User: What chemical problem does this site on a bilaterian DNA-directed RNA polymerase subunit pose for a nanobody?

Target: MRQALVEPTVYGFVIAVTTIDNIGAGVIQPGRGFVLYPVKYKAIVFRPFKGEVVDAVVTQVNKVGLFTEIGPMSCFISRHSIPSEMEFDPNSNPPCYKTMDEDIVIQQDDEIRLKIVGTRVDKNDIFAIGSLMDDYLGLVS

Starting nanobody: QVQLVESGGGLVQPGRSLRLSCAASGYSRMIIGQAWYRQAPGKQRELVASIVIEDEKDYADSVKGRFTISRDNGKNTVYLQMNSLKPEDTAVYYCNVWPHDYWGQGTQVTVSS

Modelled complex:
Amino acid sequence: MRQALVEPTVYGFVIAVTTIDNIGAGVIQPGRGFVLYPVKYKAIVFRPFKGEVVDAVVTQVNKVGLFTEIGPMSCFISRHSIPSEMEFDPNSNPPCYKTMDEDIVIQQDDEIRLKIVGTRVDKNDIFAIGSLMDDYLGLVS
Amino acid sequence: QVQLVESGGGLVQPGRSLRLSCAASGYSRMIIGQAWYRQAPGKQRELVASIVIEDEKDYADSVKGRFTISRDNGKNTVYLQMNSLKPEDTAVYYCNVWPHDYWGQGTQVTVSS
Repeated sequence: MRQALVEPTVYGFVIAVTTIDNIGAGVIQPGRGFVLYPVKYKAIVFRPFKGEVVDAVVTQVNKVGLFTEIGPMSCFISRHSIPSEMEFDPNSNPPCYKTMDEDIVIQQDDEIRLKIVGTRVDKNDIFAIGSLMDDYLGLVS
Repeated sequence: QVQLVESGGGLVQPGRSLRLSCAASGYSRMIIGQAWYRQAPGKQRELVASIVIEDEKDYADSVKGRFTISRDNGKNTVYLQMNSLKPEDTAVYYCNVWPHDYWGQGTQVTVSS
């Protein structure tokens, strides 16, 4: 069941298949070397909604914002959705957003708490758009 | 397999224009952002222009007002219109897609009399 985990669908990312309700008759695919089985199943899916507060891992930091992952889902936080007290420092290694007194530093591999303000869907993929603009948002540890 | 192919570079005189193109193919996940970088000999690669989400654009200070990034969403192609070229714009120009870490071969831009 490797391919059923962490793959996007129109319903979100399948985390686990809990019940297989039906396996239909196989359809031989002449000339392709495989058989197609229709499957009916129940699954636990991950699909965050607008307004949810979630924890994410920062994967990339640059001038335009923070790229993060909420489990299997990508989430982008525009620099305009990062509090103005935090400035981008391109010269640090790795690059970061930090407060002027350097009490708070957000960089790659940090865990942050973000609010989902939107999602974008194209074909069979989803990404979220997040914000750090509330008092309880930002670096978790 | 993701492929990025840059084109449109060349040798031009100062004050002239070039239009770079980058065609992206072979990826299955959504691209959040697209960017143009450049690297002159002996220097580090620098971000020149970017476009994220639908239309949030950003530019390096050295190219503001002269360069314009745009894209064709239907073809996953990003463009860099470079006007009023200067000798200091001489570099290999690379496109990149975010958050992925894929690079093309680059296209040489040389601005010289």

Model: Its strands expose Phe67, Phe76 and Phe127 among charged residues such as Lys63, Arg120 and Asp125, so a binder must cover greasy rings while accommodating polar neighbours. All structures and outcomes here are computed, and none has been measured. Numbering is sequential along each chain.

User: Should I worry that editing the binder's methionine 30 to alanine might wreck binding?

Model: No, it is predicted to enhance it. Ala30, in CDR1, gives up target Arg120 and Val121 but still touches Asp122, Asp125 and Phe127, keeping its backbone hydrogen bond to Asp125. Binder Ile31 gains one to Asp122, so the smaller side chain may let the loop settle. This mutant becomes the incumbent, the base for further edits.

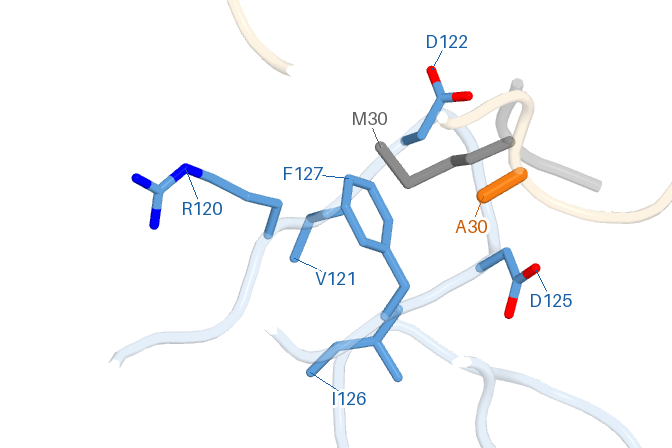
Methionine 30 to alanine near target Asp122, Asp125 and Phe127, with the old side chain gray, the new orange and target residues blue. Only one of the repeated predictions is pictured each time, with dashes for its possible hydrogen bonds; the text goes by what most predictions agree on, which may be fewer bonds.

User: Up, down or flat: binding after glycine 33 to methionine and tryptophan 98 to glutamine?

Model: Up, by prediction. Met33 packs against target Asn62 and Phe67, where glycine had no steady contact. In CDR3, Gln98 keeps Phe67 and trades Asn62 and Val64 for Gln60. Methionine may cover surface that tryptophan vacates, though neither edit is isolated. Both carry forward.

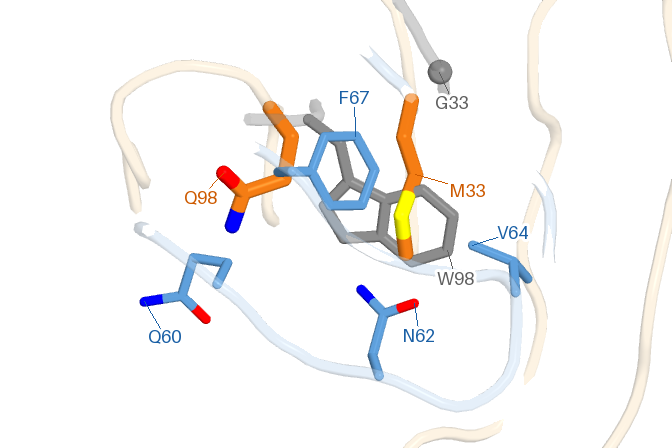
Glycine 33 to methionine and tryptophan 98 to glutamine, beside target Gln60, Asn62 and Phe67.

User: Is binding preserved with valine 52 to leucine and glutamine 98 to alanine?

Model: No, it is predicted to fall. CDR2 position 52 switches from target Val64 to Phe76, while Ala98 keeps Phe67 but no longer reaches Gln60. Either change could be responsible, and the incumbent stays.

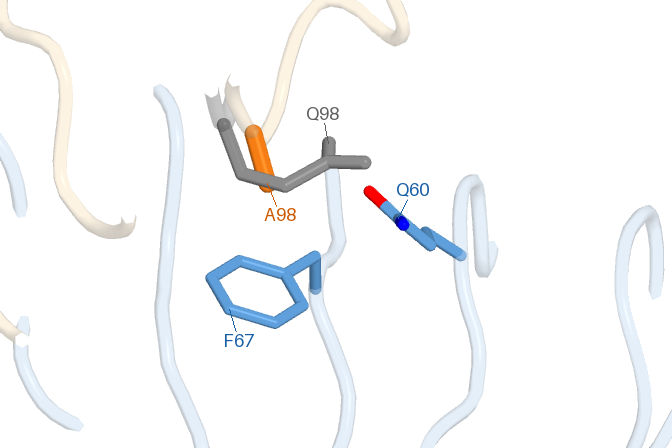
Glutamine 98 to alanine, beside target Gln60 and Phe67.

User: Does valine 52 to leucine with isoleucine 53 to tyrosine make a better or worse binder?

Model: A better one, as modelled. Leu52 again moves to target Phe76. Tyr53 retains isoleucine's contacts with Phe127 and Ile129 and adds Phe76 and Arg120, although binder Glu54 loses its salt bridge to Arg120. A broad ring plausibly suits this mix of aromatics and arginine. The pair joins the incumbent.

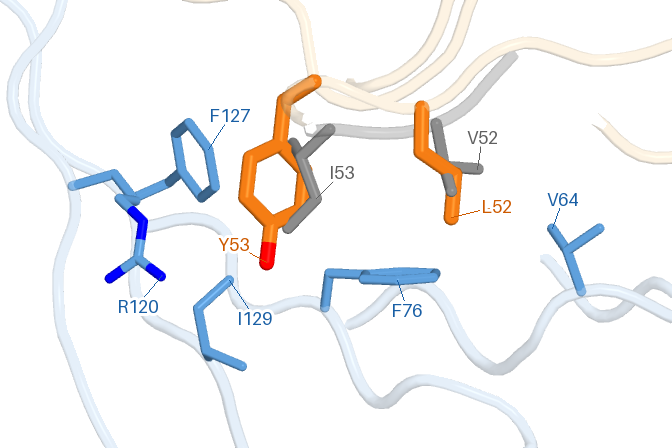
Valine 52 to leucine and isoleucine 53 to tyrosine, among target Phe76, Arg120, Phe127 and Ile129.

User: What would you expect from alanine 30 to isoleucine and tyrosine 53 to isoleucine?

Model: Probably weaker binding. Ile30 adds target Ile126, but Ile53 holds only Phe127. Binder Glu54 regains its salt bridge, apparently without compensating. Neither edit is kept.

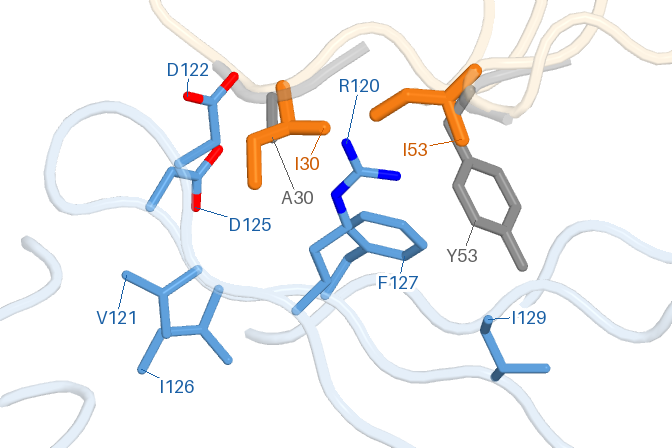
Alanine 30 to isoleucine and tyrosine 53 to isoleucine, near target Arg120, Ile126 and Phe127.

User: Beneficial, detrimental or neutral: isoleucine 32 to valine with tyrosine 53 to methionine?

Model: Detrimental, the predictions say. Val32 still touches target Phe67, Phe76 and Phe127, whereas Met53 retains just Phe127. A flexible chain seems a poor substitute for the ring, though the shorter valine may also contribute. The incumbent stands.

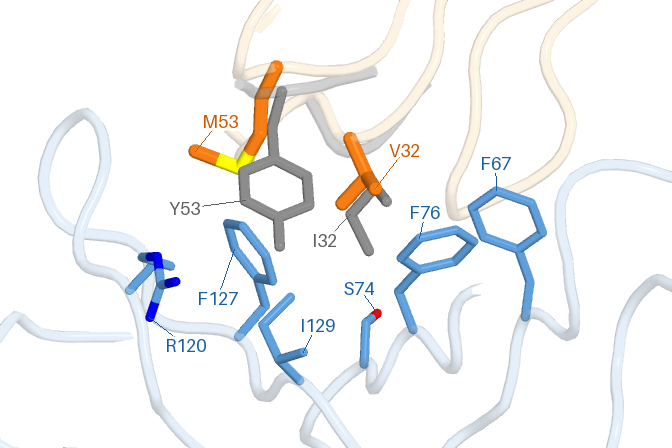
Isoleucine 32 to valine and tyrosine 53 to methionine, near target Phe67, Phe76 and Phe127.

User: Should I worry about tyrosine 53 to asparagine alone?

Model: Yes, predicted binding worsens greatly. Small, polar Asn53 makes no steady contact, and binder Glu56 loses its hydrogen bond to target His80. This single edit shows how much the incumbent relies on its tyrosine, which stays.

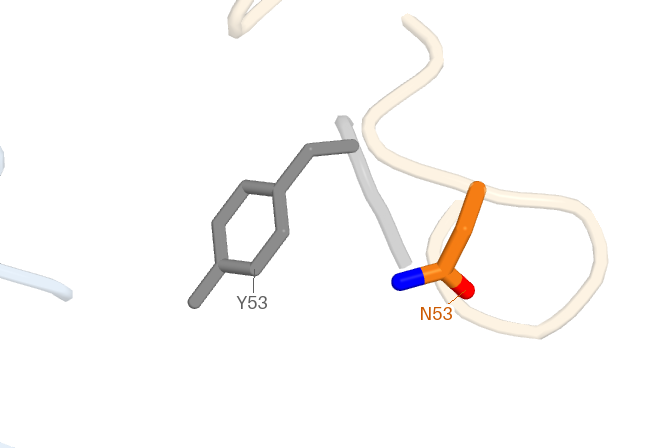
Tyrosine 53 to asparagine, with the old binder overlaid on the new pose and no target residue near enough to draw.

User: Up, down or flat after alanine 30 to tyrosine and isoleucine 32 to serine?

Model: Far down, as computed. Tyr30 reaches no more target residues than alanine does, and Ser32 loses Phe67 and Phe76, keeping Phe127. A small hydroxyl group probably covers those rings poorly, though tyrosine's bulk may also hurt. Both are dropped.

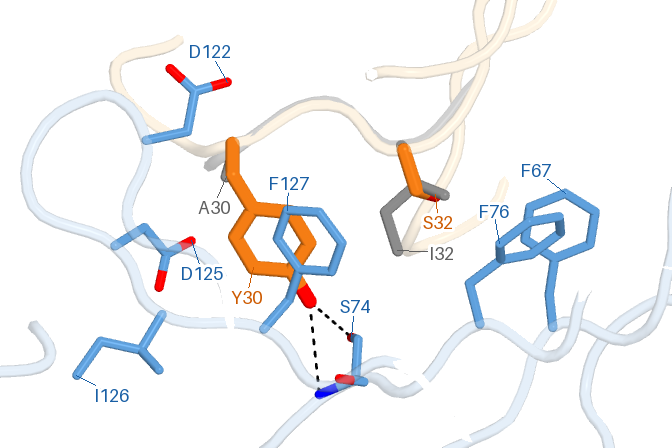
Alanine 30 to tyrosine and isoleucine 32 to serine, near target Phe67, Phe76 and Phe127.

User: Is binding preserved with serine 50 to lysine?

Model: No, the prediction is weaker. Lys50 packs against target Val64, which serine only grazes, but binder Asp58 loses its salt bridge to Lys63, and Glu56 its bond to His80. The added positive charge may disturb these CDR2 pairings. Serine stays.

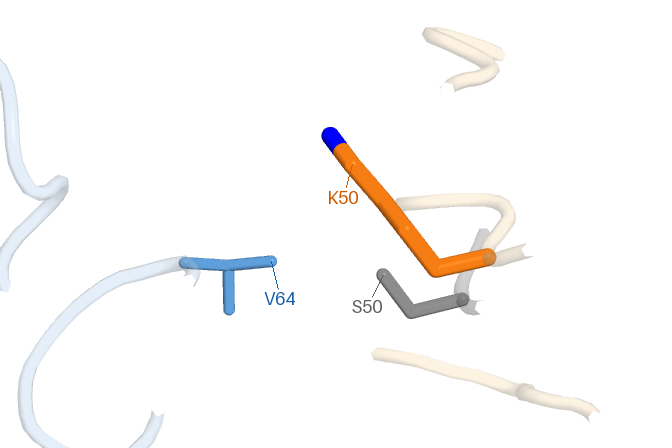
Serine 50 to lysine, beside target Val64.

User: Better or worse with glutamine 98 to serine and proline 99 to methionine?

Model: Worse, by prediction. Met99 adds target Phe67 and Glu69 to proline's Ser74 contact, but Ser98 merely brushes Gln60 and Phe67. Losing glutamine's reach or proline's rigidity could explain it. The incumbent remains.

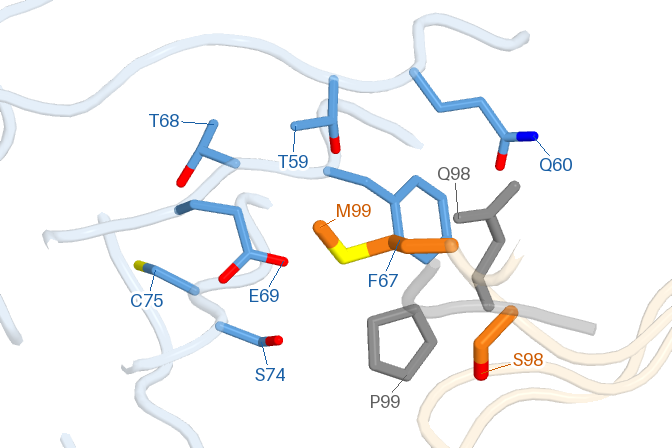
Glutamine 98 to serine and proline 99 to methionine, near target Gln60, Phe67, Glu69 and Ser74.

User: What should alanine 30 to valine with isoleucine 32 to phenylalanine do?

Model: Probably weaken binding a great deal. Phe32 adds target Ser74, Cys75 and Ile129, yet Val30 loses Asp125, backbone hydrogen bond included. The extra bulk may push CDR1 out of place. Neither is retained.

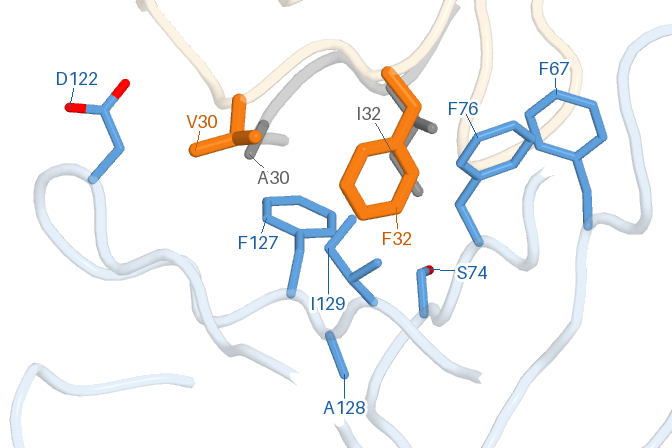
Alanine 30 to valine and isoleucine 32 to phenylalanine, near target Phe67, Phe76, Asp122 and Phe127.

User: Which label fits proline 99 to leucine: beneficial, detrimental or neutral?

Model: Detrimental, as modelled. Both residues touch target Ser74, and binder Gln98 swaps packing against Gln60 for a hydrogen bond. The contacts explain little; proline, which stays, may stiffen CDR3.

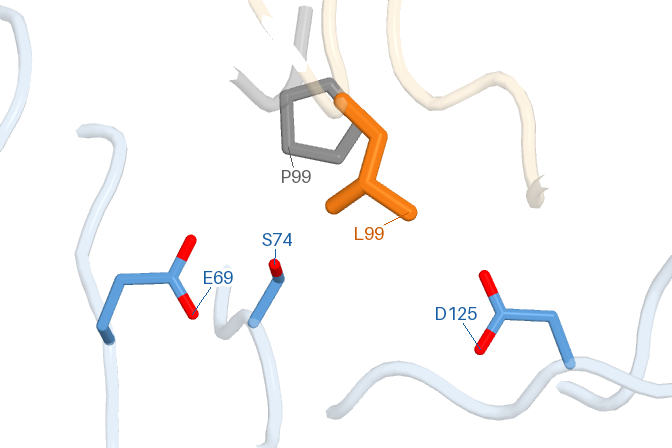
Proline 99 to leucine, near target Glu69 and Ser74.

User: Should arginine 29 to tyrosine with proline 99 to isoleucine worry me?

Model: Yes, binding is predicted to fall sharply. Uncharged Tyr29 loses arginine's salt bridge to target Asp125 and its contact with Pro8. The pose shifts: Ile99 reaches Phe76 and Phe127, while binder Ile32 leaves Phe67 and Phe76. Both edits are discarded.

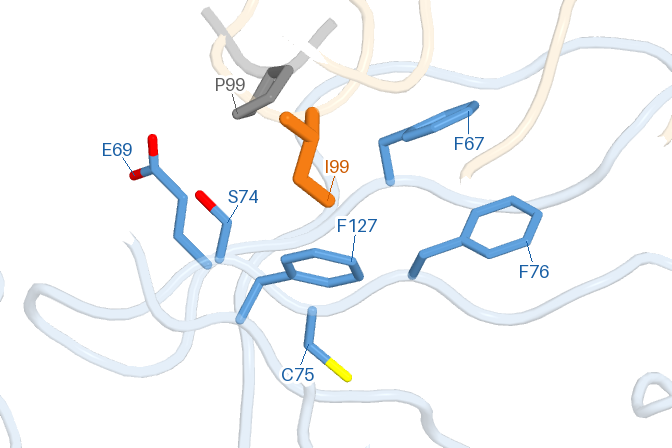
Proline 99 to isoleucine, near target Ser74, Phe76 and Phe127.

User: Up, down or flat after serine 28 to glycine and histidine 100 to glycine?

Model: About flat, by prediction. Position 28 has no steady contact either way, and His100 only skims target Glu69 and Ser74, so glycine seems to forfeit little. The incumbent is unchanged.

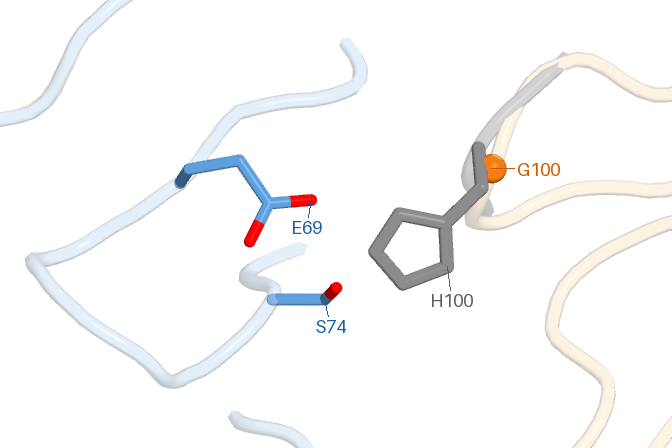
Histidine 100 to glycine, near target Glu69 and Ser74.

User: Is binding preserved with isoleucine 32 to leucine and aspartate 101 to glutamine?

Model: No, computed binding drops. Leu32 touches the same target phenylalanines. Position 101 goes from grazing target Gln60 to bonding with Thr59's backbone, while binder Glu56 loses His80. These contacts leave the cause unclear, and neither edit is kept.

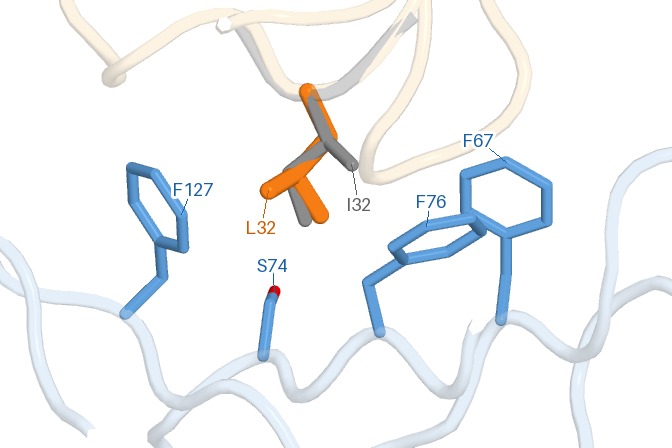
Isoleucine 32 to leucine, among target Phe67, Phe76 and Phe127.

User: Which design is best overall?

Model: The incumbent with Ala30, Met33, Leu52, Tyr53 and Gln98. It is predicted to bind far better than the start, with a confidently modelled interface.

Final nanobody: QVQLVESGGGLVQPGRSLRLSCAASGYSRAIIMQAWYRQAPGKQRELVASILYEDEKDYADSVKGRFTISRDNGKNTVYLQMNSLKPEDTAVYYCNVQPHDYWGQGTQVTVSS

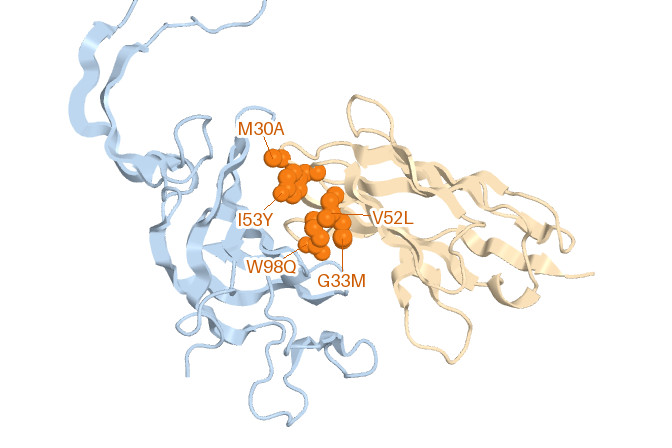
The final complex, target pale blue and binder pale orange, with side chains that differ from the start as orange spheres.

User: What does this target want from a binder?

Model: The predictions favor hydrophobic cover for its Phe67, Phe76 and Phe127, supplied by binder Ile32, Met33, Leu52 and, most clearly, an aromatic Tyr53 that also reaches target Arg120 and Ile129. They favor a small residue at binder position 30, glutamine's reach at 98 and proline at 99. Around that core, binder Arg29 pairs with target Asp125, binder Asp58 with target Lys63 and Arg79, and binder Glu56 with target His80.

They disfavor a small polar residue at 53 and lysine at 50. Replacing Ile32 or Arg29 also looks risky, though those edits appear only in pairs. Touching more target residues does not by itself improve predicted binding.